# A nanobody against a thioredoxin-like protein

A phenylalanine stands on a helix of the target, a thioredoxin-like fold domain-containing protein from the TACK group of archaea. Around it lie alanines, a valine and a methionine, bordered by charged residues. What should a nanobody bring to such a surface?

Target sequence: MKLSAQNREKKMKLKLFWRKECKMCTPAKTACARLEKEGIEVEYFDVDTVEGMAEAAFYEVSSTPTTIVVDRRGNEVASWRGEAPEVEAILRLQGRS

Starting nanobody: QVQLQESGGGLVEAGGSLRLSCLGSGLDLSDNAVGWFRQAPGKEREFVASIRGSGGTTNYADSVKGRFTISRDNAKNTVYLQMSSLKPEDTAVYYCAGKLSARSLVWGQGTQVTVSS

Predicted complex (target, then binder):
Amino acid sequence: MKLSAQNREKKMKLKLFWRKECKMCTPAKTACARLEKEGIEVEYFDVDTVEGMAEAAFYEVSSTPTTIVVDRRGNEVASWRGEAPEVEAILRLQGRS
Amino acid sequence: QVQLQESGGGLVEAGGSLRLSCLGSGLDLSDNAVGWFRQAPGKEREFVASIRGSGGTTNYADSVKGRFTISRDNAKNTVYLQMSSLKPEDTAVYYCAGKLSARSLVWGQGTQVTVSS
């Protein structure tokens, strides 16, 4: 996990990069679904589409699953690359314990 | 109105060089991530290279590393792709794309590069 205290925002968003033939993507989707129930916005990007591939390139995503936490301007605050995200760590970024 | 305009494509011999340009209108390329993508006939569009942030961090697809260089001229609001050691496999329409916001991409119209053997 990468974290910057200066970039914490109350209403952060998640970007989940995934593909269909990806066994580790199921735990990542499950984690993101739980975060959606907590009120966190999640965008899902299939990296095998043109738009998903382009978005992945701009966040330097080289593996799936990858989850990137972004602020309102789209700047990366934290990421889990090649692994499912840590739900409690993301909740702490939103100011939850 | 936000637009990206590619130029510099053409026909070149294998082993040759070509420089593509991506000119921004209404989008400040110095503050936004910009990338080059390409699409060969019958193939899916693929990533080629990107430059992002004020520090100009670059990233390249493995197939072009060591042969292509992305760069930016902020005074001209232009991003370049310098292509060297070109191969027939590099034949494609080349597109630039820019991140306008957290959710939006802007695409150019594309420029054809044809590499003959």
């Amino acid at each position: 996990m990468k974290l910057s205290a200066q970039n914490r925002e109350k209403k952060m968003k998640l970007k989940l990069f995934w593909r269909k033939e990806c066994k580790m993507c199921t735990p990542a989707k499950t984690a993101c679904a739980r975060l959606e129930k907590e009120g966190i916005e999640v965008e899902y990007f299939d990296v095998d589409t043109v738009e998903g591939m382009a978005e992945a390139a701009f966040y330097e995503v080289s593996s799936t699953p990858t989850t990137i936490v972004v602020d309102r301007r789209g700047n990366e605050v934290a990421s889990w690359r090649g692994e499912a995200p840590e739900v409690e760590a993301i909740l702490r970024l939103q100011g939850r314990s | 109105q936000v637009q990206l305009q590619e130029s510099g494509g053409g026909l070149v011999e294998a082993g040759g060089s070509l420089r593509l340009s991506c000119l921004g209108s209404g989008l400040d390329l110095s503050d936004n991530a910009v990338g080059w993508f390409r699409q060969a006939p019958g193939k899916e569009r693929e990533f080629v290279a990107s430059i992002r942030g004020s520090g100009g961090t670059t990233n390249y697809a493995d197939s072009v590393k060591g042969r292509f260089t992305i760069s930016r001229d902020n005074a001209k609001n232009t991003v370049y792709l310098q292509m060297s050691s070109l191969k027939p496999e590099d034949t494609a329409v080349y597109y630039c794309a820019g991140k306008l916001s957290a959710r939006s991409l802007v695409w150019g119209q594309g420029t054809q590069v044809t590499v003959s053997s």

Every structure and outcome here is computed, and none has been tested in the laboratory. Numbering is sequential along each chain, with no antibody scheme applied.

At the start, the binder's A33, F37, K99 and L105 surround that phenylalanine, the target's F58. The binder's R52, K99 and R103 pair with target glutamates. Each variant is built on the template, the best design so far, and compared with it.

## CDR2 at the rim

What does S50→G/T57→V do in the binder's CDR2? It makes a poorer predicted binder. S50 grazes the target's A57 and T57 grazes its E60, while neither replacement holds a steady contact. The binder's F37 also loses its packing on target A57, so the effect seems to reach the framework.

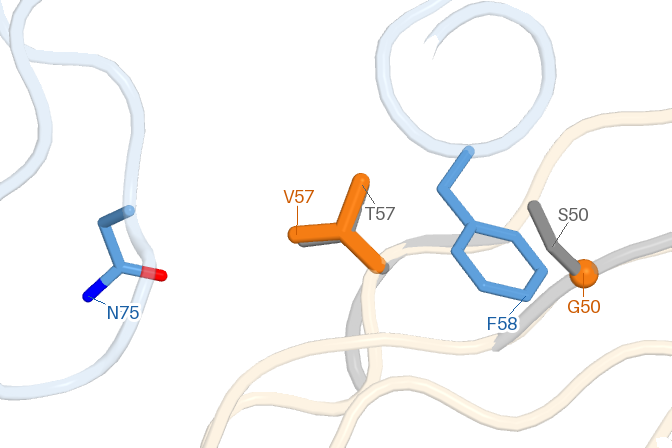
S50→G/T57→V near target F58 and N75, with the old binder laid onto the new pose, old side chains gray, new ones orange and target residues blue. Each close-up shows one of several predicted models, with close polar atoms joined by dashes; some don't hold up in repeat predictions, and the text doesn't count them.

## CDR3 and CDR1 around the phenylalanine

How does A97→Y/R103→K fare in CDR3? It is expected to be a much weaker binder. A97 lightly touches the target's F58, and R103 forms salt bridges with its E41 and E43. The variant has no reliable placement on the target. Lysine keeps the charge, so crowding by tyrosine is a reasonable suspicion, though unproven.

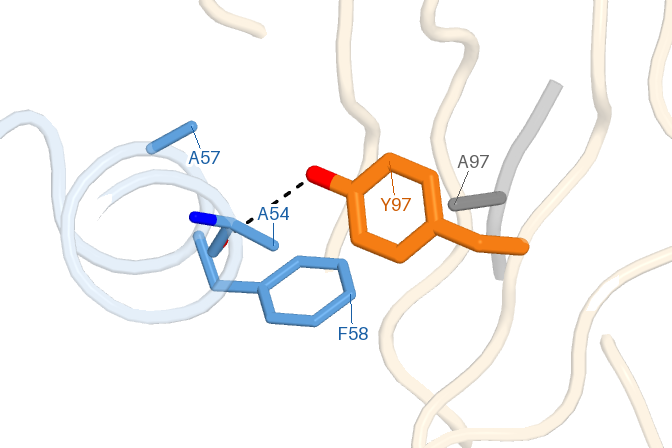
A97→Y with target A54, A57 and F58.

And K99→L/L105→A, also in CDR3? The pair is expected to reduce affinity sharply, and no dependable binding mode emerges. Both original residues lie against the target's F58, and K99 also pairs with its E55. Leucine cannot make that salt bridge and alanine offers less nonpolar surface, so either loss could matter.

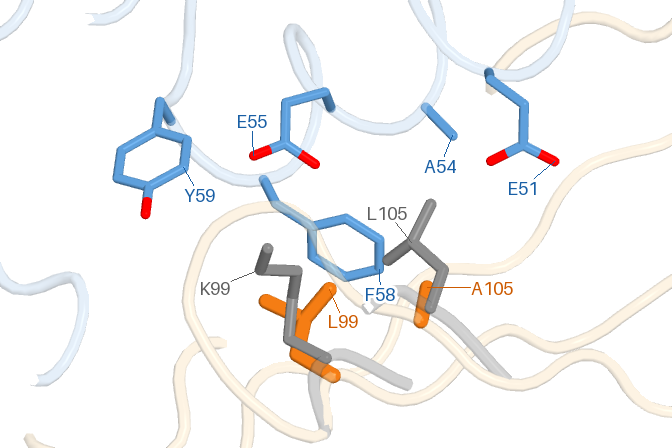
K99→L/L105→A laid onto the template's pose, with target E51, A54, E55, F58 and Y59.

What about A97→P alone? It is expected to hurt badly, leaving the complex uncertain. The alanine's faint contact with target F58 hardly explains this. Proline lacks a backbone NH and may distort the strand leading into CDR3.

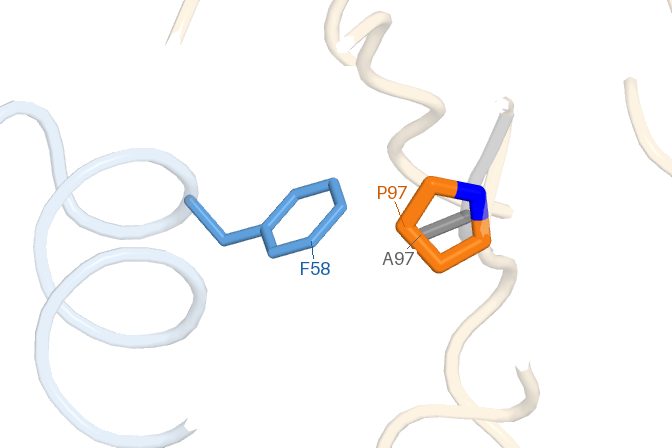
A97→P laid onto the template's pose, with target F58.

Where does A33→P/A97→Q lead? To a far poorer predicted binder, with no trustworthy pose. CDR1's A33 rests on the target's F58, and A97 just reaches the same ring. Proline constrains the backbone and glutamine adds polar bulk, but their effects cannot be separated.

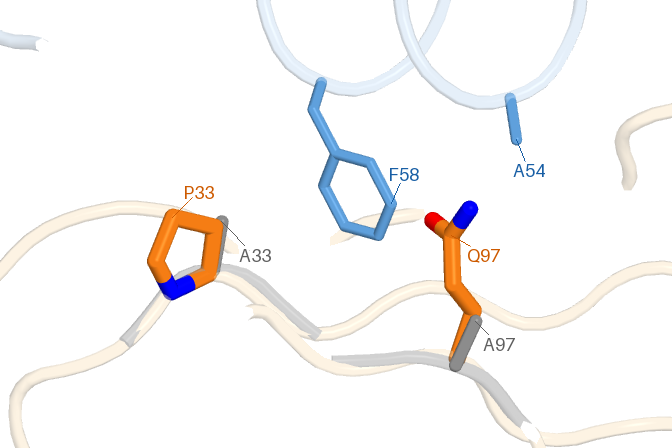
A33→P/A97→Q laid onto the template's pose, with target A54 and F58.

How does CDR3 respond to K99→G/R103→S? Predicted affinity falls steeply, and the binder finds no convincing position. K99 and R103 sit near the target's like-charged K15 and K13, respectively, but they also supply salt bridges to its E55, E41 and E43. Losing those attractions, along with K99's packing, probably outweighs any relief from repulsion.

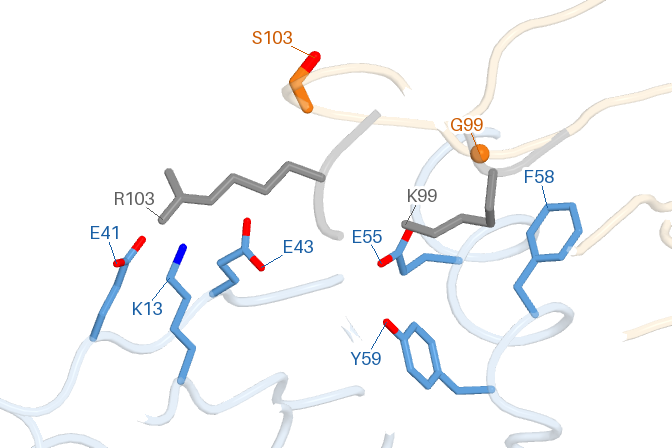
K99→G/R103→S laid onto the template's pose, with target K13, E41, E43, E55, F58 and Y59.

What happens with G35→T/G98→R, in CDR1 and CDR3? This is expected to be a much weaker binder, and its placement is unresolved. Both glycines skim the target's F58. Their lack of side chains may be what leaves room for the ring.

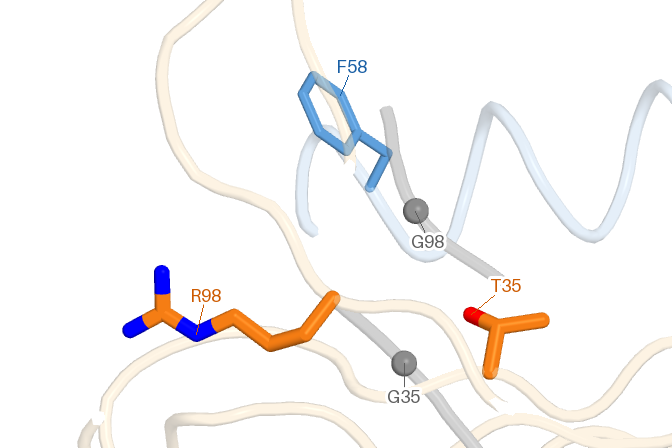
G35→T/G98→R with target F58.

## Between CDR2 and CDR3

What does S50→G/T57→L give? A poorer predicted binder. As in the valine version, the light contacts with target A57 and E60 fade, and the binder's F37 lets go of A57. The shared S50→G is a suspect, though it is never tried alone.

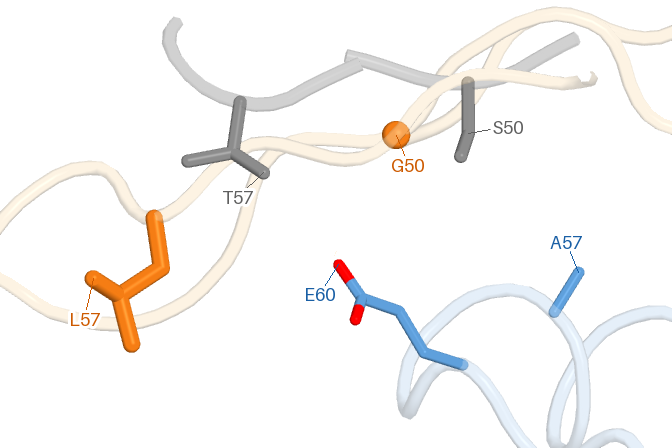
S50→G/T57→L with target A57 and E60.

How about T57→G/K99→R? This variant is expected to be a stronger binder, and it becomes the template. G57 gives up threonine's slight touch on the target's E60. R99 keeps the salt bridge to target E55 and remains near K15. In place of lysine's packing on F58, it lies against Y59 and hydrogen-bonds to both Y59 and the backbone of G74. Arginine's longer reach and extra hydrogen-bond donors plausibly suit this polar edge, although G57 may also contribute.

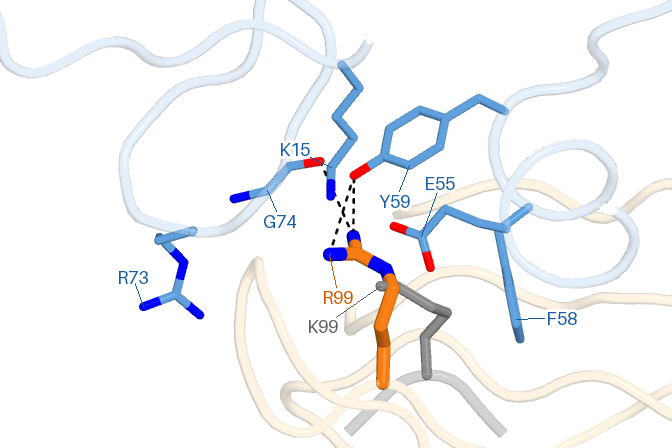
K99→R with target K15, E55, F58, Y59, R73 and G74.

## CDR3's polar edge and CDR1

On this template, what does R99→G do? It is expected to hurt severely, and no reliable complex forms in the prediction. Glycine can supply none of the side-chain contacts with the target's E55, Y59 and G74. Because this change stands alone, it shows that position 99 matters in its own right.

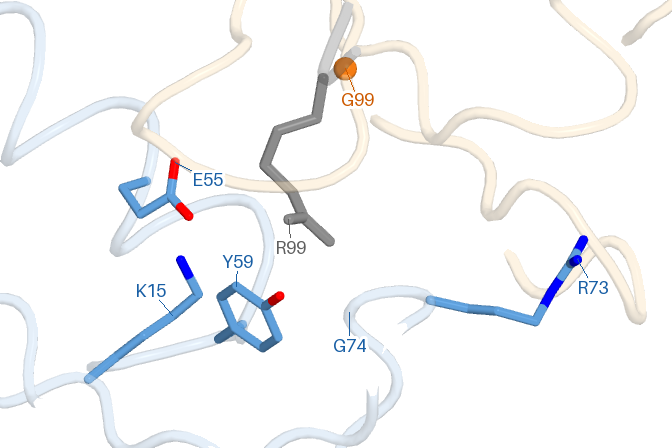
R99→G laid onto the template's pose, with target K15, E55, Y59, R73 and G74.

And D31→S/R99→I? This is a far poorer predicted binder, again without a credible pose. CDR1's D31 has no lasting target contact, so suspicion falls on isoleucine, which offers bulk but cannot pair with the target's E55. Every uncharged residue tried at 99 fits that reading.

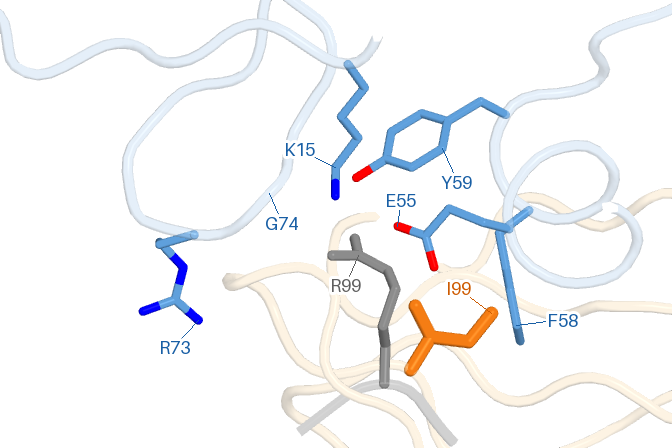
R99→I laid onto the template's pose, with target K15, E55, F58, Y59, R73 and G74.

What follows from D31→Y/G35→W in CDR1? The pair is expected to reduce affinity greatly, leaving the binding mode in doubt. D31 makes no steady contact, whereas G35 borders the target's F58. Tryptophan there could fill the space the ring needs.

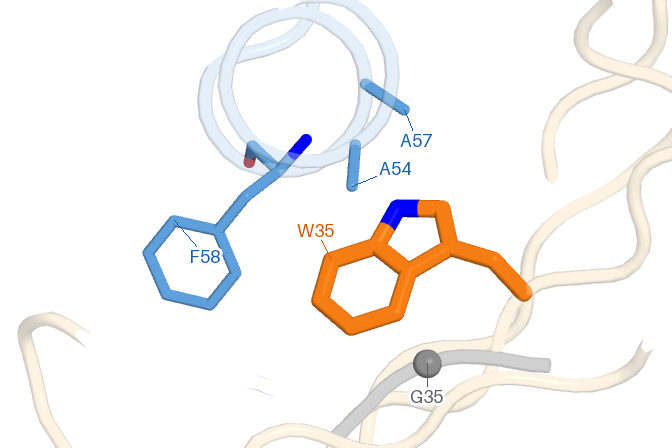
G35→W with target A54, A57 and F58.

How does A33→R/G35→A compare? It is expected to be a weaker binder. R33 retains packing on the target's F58 and adds a hydrogen bond to its backbone, while A35 presses more fully on the ring than glycine does. These gains do not explain the result, and added contacts evidently need not mean a better fit.

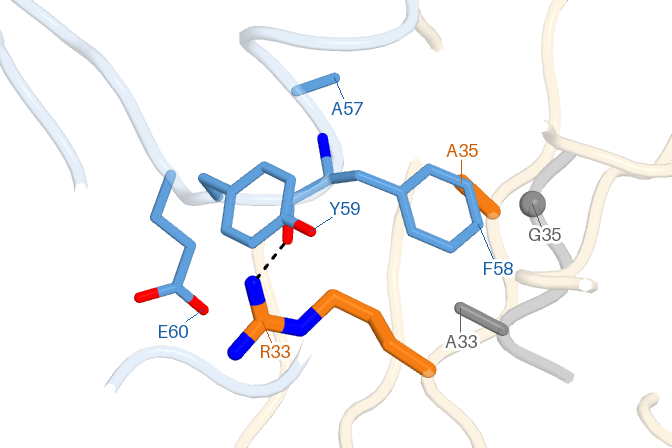
A33→R/G35→A with target A57, F58, Y59 and E60.

## Along the helix face

What comes of N59→R/L105→F, in CDR2 and CDR3? It is expected to hurt considerably. R59 lies against the target's E60 as asparagine does, without forming a salt bridge. F105 keeps leucine's contacts with target A54 and F58 and adds E55. The contacts leave the drop unexplained, and neither change can be singled out.

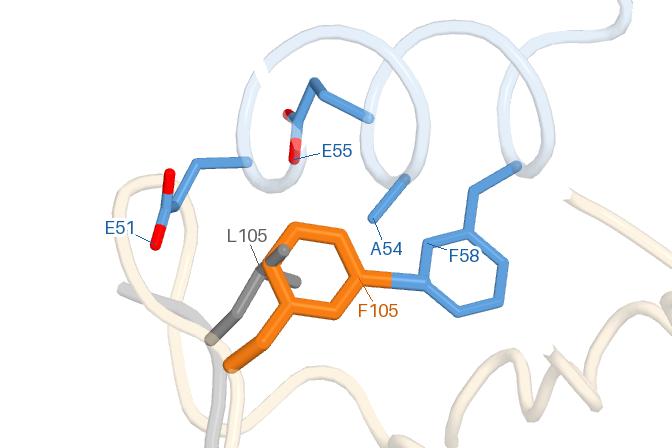
L105→F with target E51, A54, E55 and F58.

And A102→S/L105→D in CDR3? This is a poorer predicted binder, and it sits differently on the target. A102 brushes the target's K13, K15, E43 and E55, while S102 holds no steady contact. D105 meets target V50 instead of A54 and F58. A carboxylate is probably ill suited to a nonpolar patch flanked by glutamates.

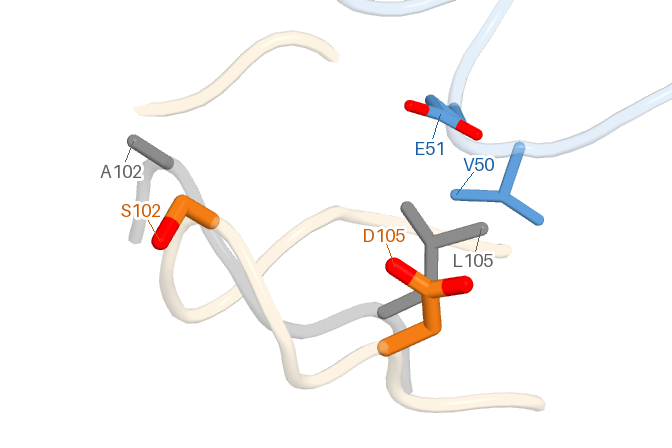
A102→S/L105→D near target V50 and E51, with the old binder laid onto the new pose.

What does L105→I do by itself? It is expected to enhance affinity, and it is carried into the template. Isoleucine keeps the packing on target A54 and F58 and extends it to E55, while the binder's R99 now leans on F58 too. Phenylalanine reaches the same three residues, so the advantage probably lies in shape: isoleucine has leucine's size but branches closer to the backbone.

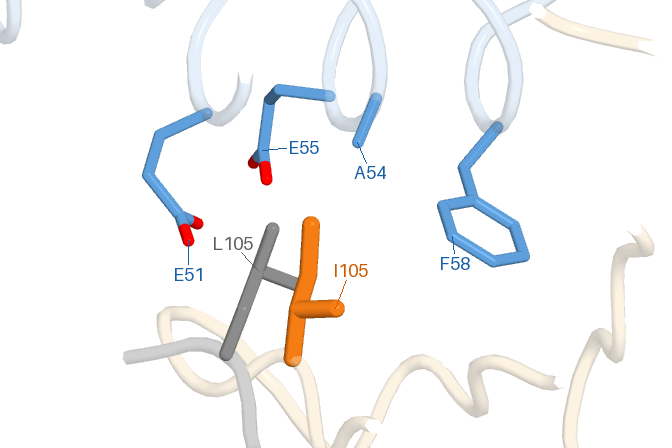
L105→I with target E51, A54, E55 and F58.

How does V34→N fare in CDR1? It is expected to be a weaker binder. Either residue only grazes the target's F58, but the binder's A97 loses the packing it now has on that ring, and W107 loses its hydrogen bond to target E51. Position 34 usually points into a nanobody's core, so a polar residue there may unsettle the binding face from behind.

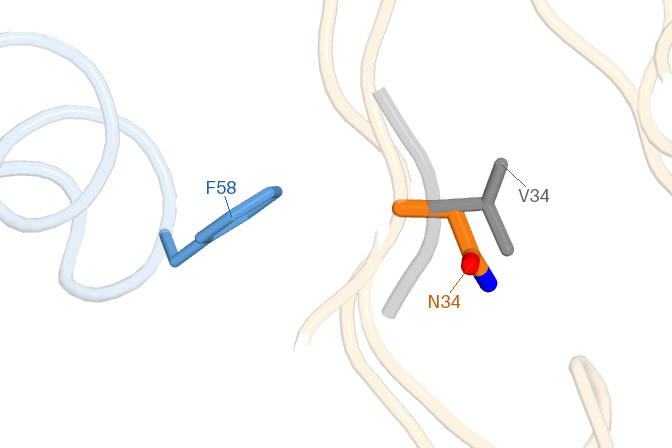
V34→N with target F58.

## The whole interface

The best design carries T57→G/K99→R/L105→I. It is a far better predicted binder than the start, although its modelled interface earns only moderate confidence.

Final nanobody: QVQLQESGGGLVEAGGSLRLSCLGSGLDLSDNAVGWFRQAPGKEREFVASIRGSGGGTNYADSVKGRFTISRDNAKNTVYLQMSSLKPEDTAVYYCAGRLSARSIVWGQGTQVTVSS

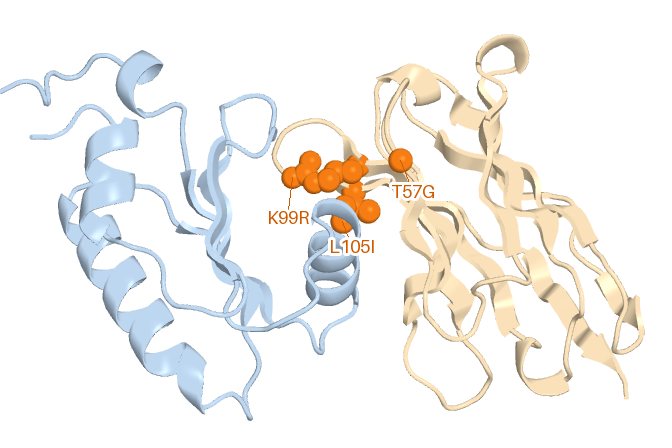
The final complex, with the target pale blue, the binder pale orange and side chains that differ from the start as orange spheres.

So what does this target want? The predictions favor a close nonpolar fit around its F58, supplied by the binder's A33, F37, A97 and I105, with glycines left at 35 and 98. The framework's F37, R45, F47 and W107 cover the target's V50, M53, A54 and A57, and W107 hydrogen-bonds to E51.

At the edges, they favor long, positive side chains: the binder's R52 paired with target E60, and R99 with E55. That salt bridge from position 99 persists in the final model, whereas its hydrogen bonds to Y59 and G74 do not, nor do R103's early salt bridges.

They weigh against an uncharged residue at binder position 99, proline at 97 and asparagine at 34. Less certainly, since these changes come in pairs, they also discourage glycine at 50, added bulk at 33, 35, 97 or 98, and a tiny, aromatic or acidic side chain at 105.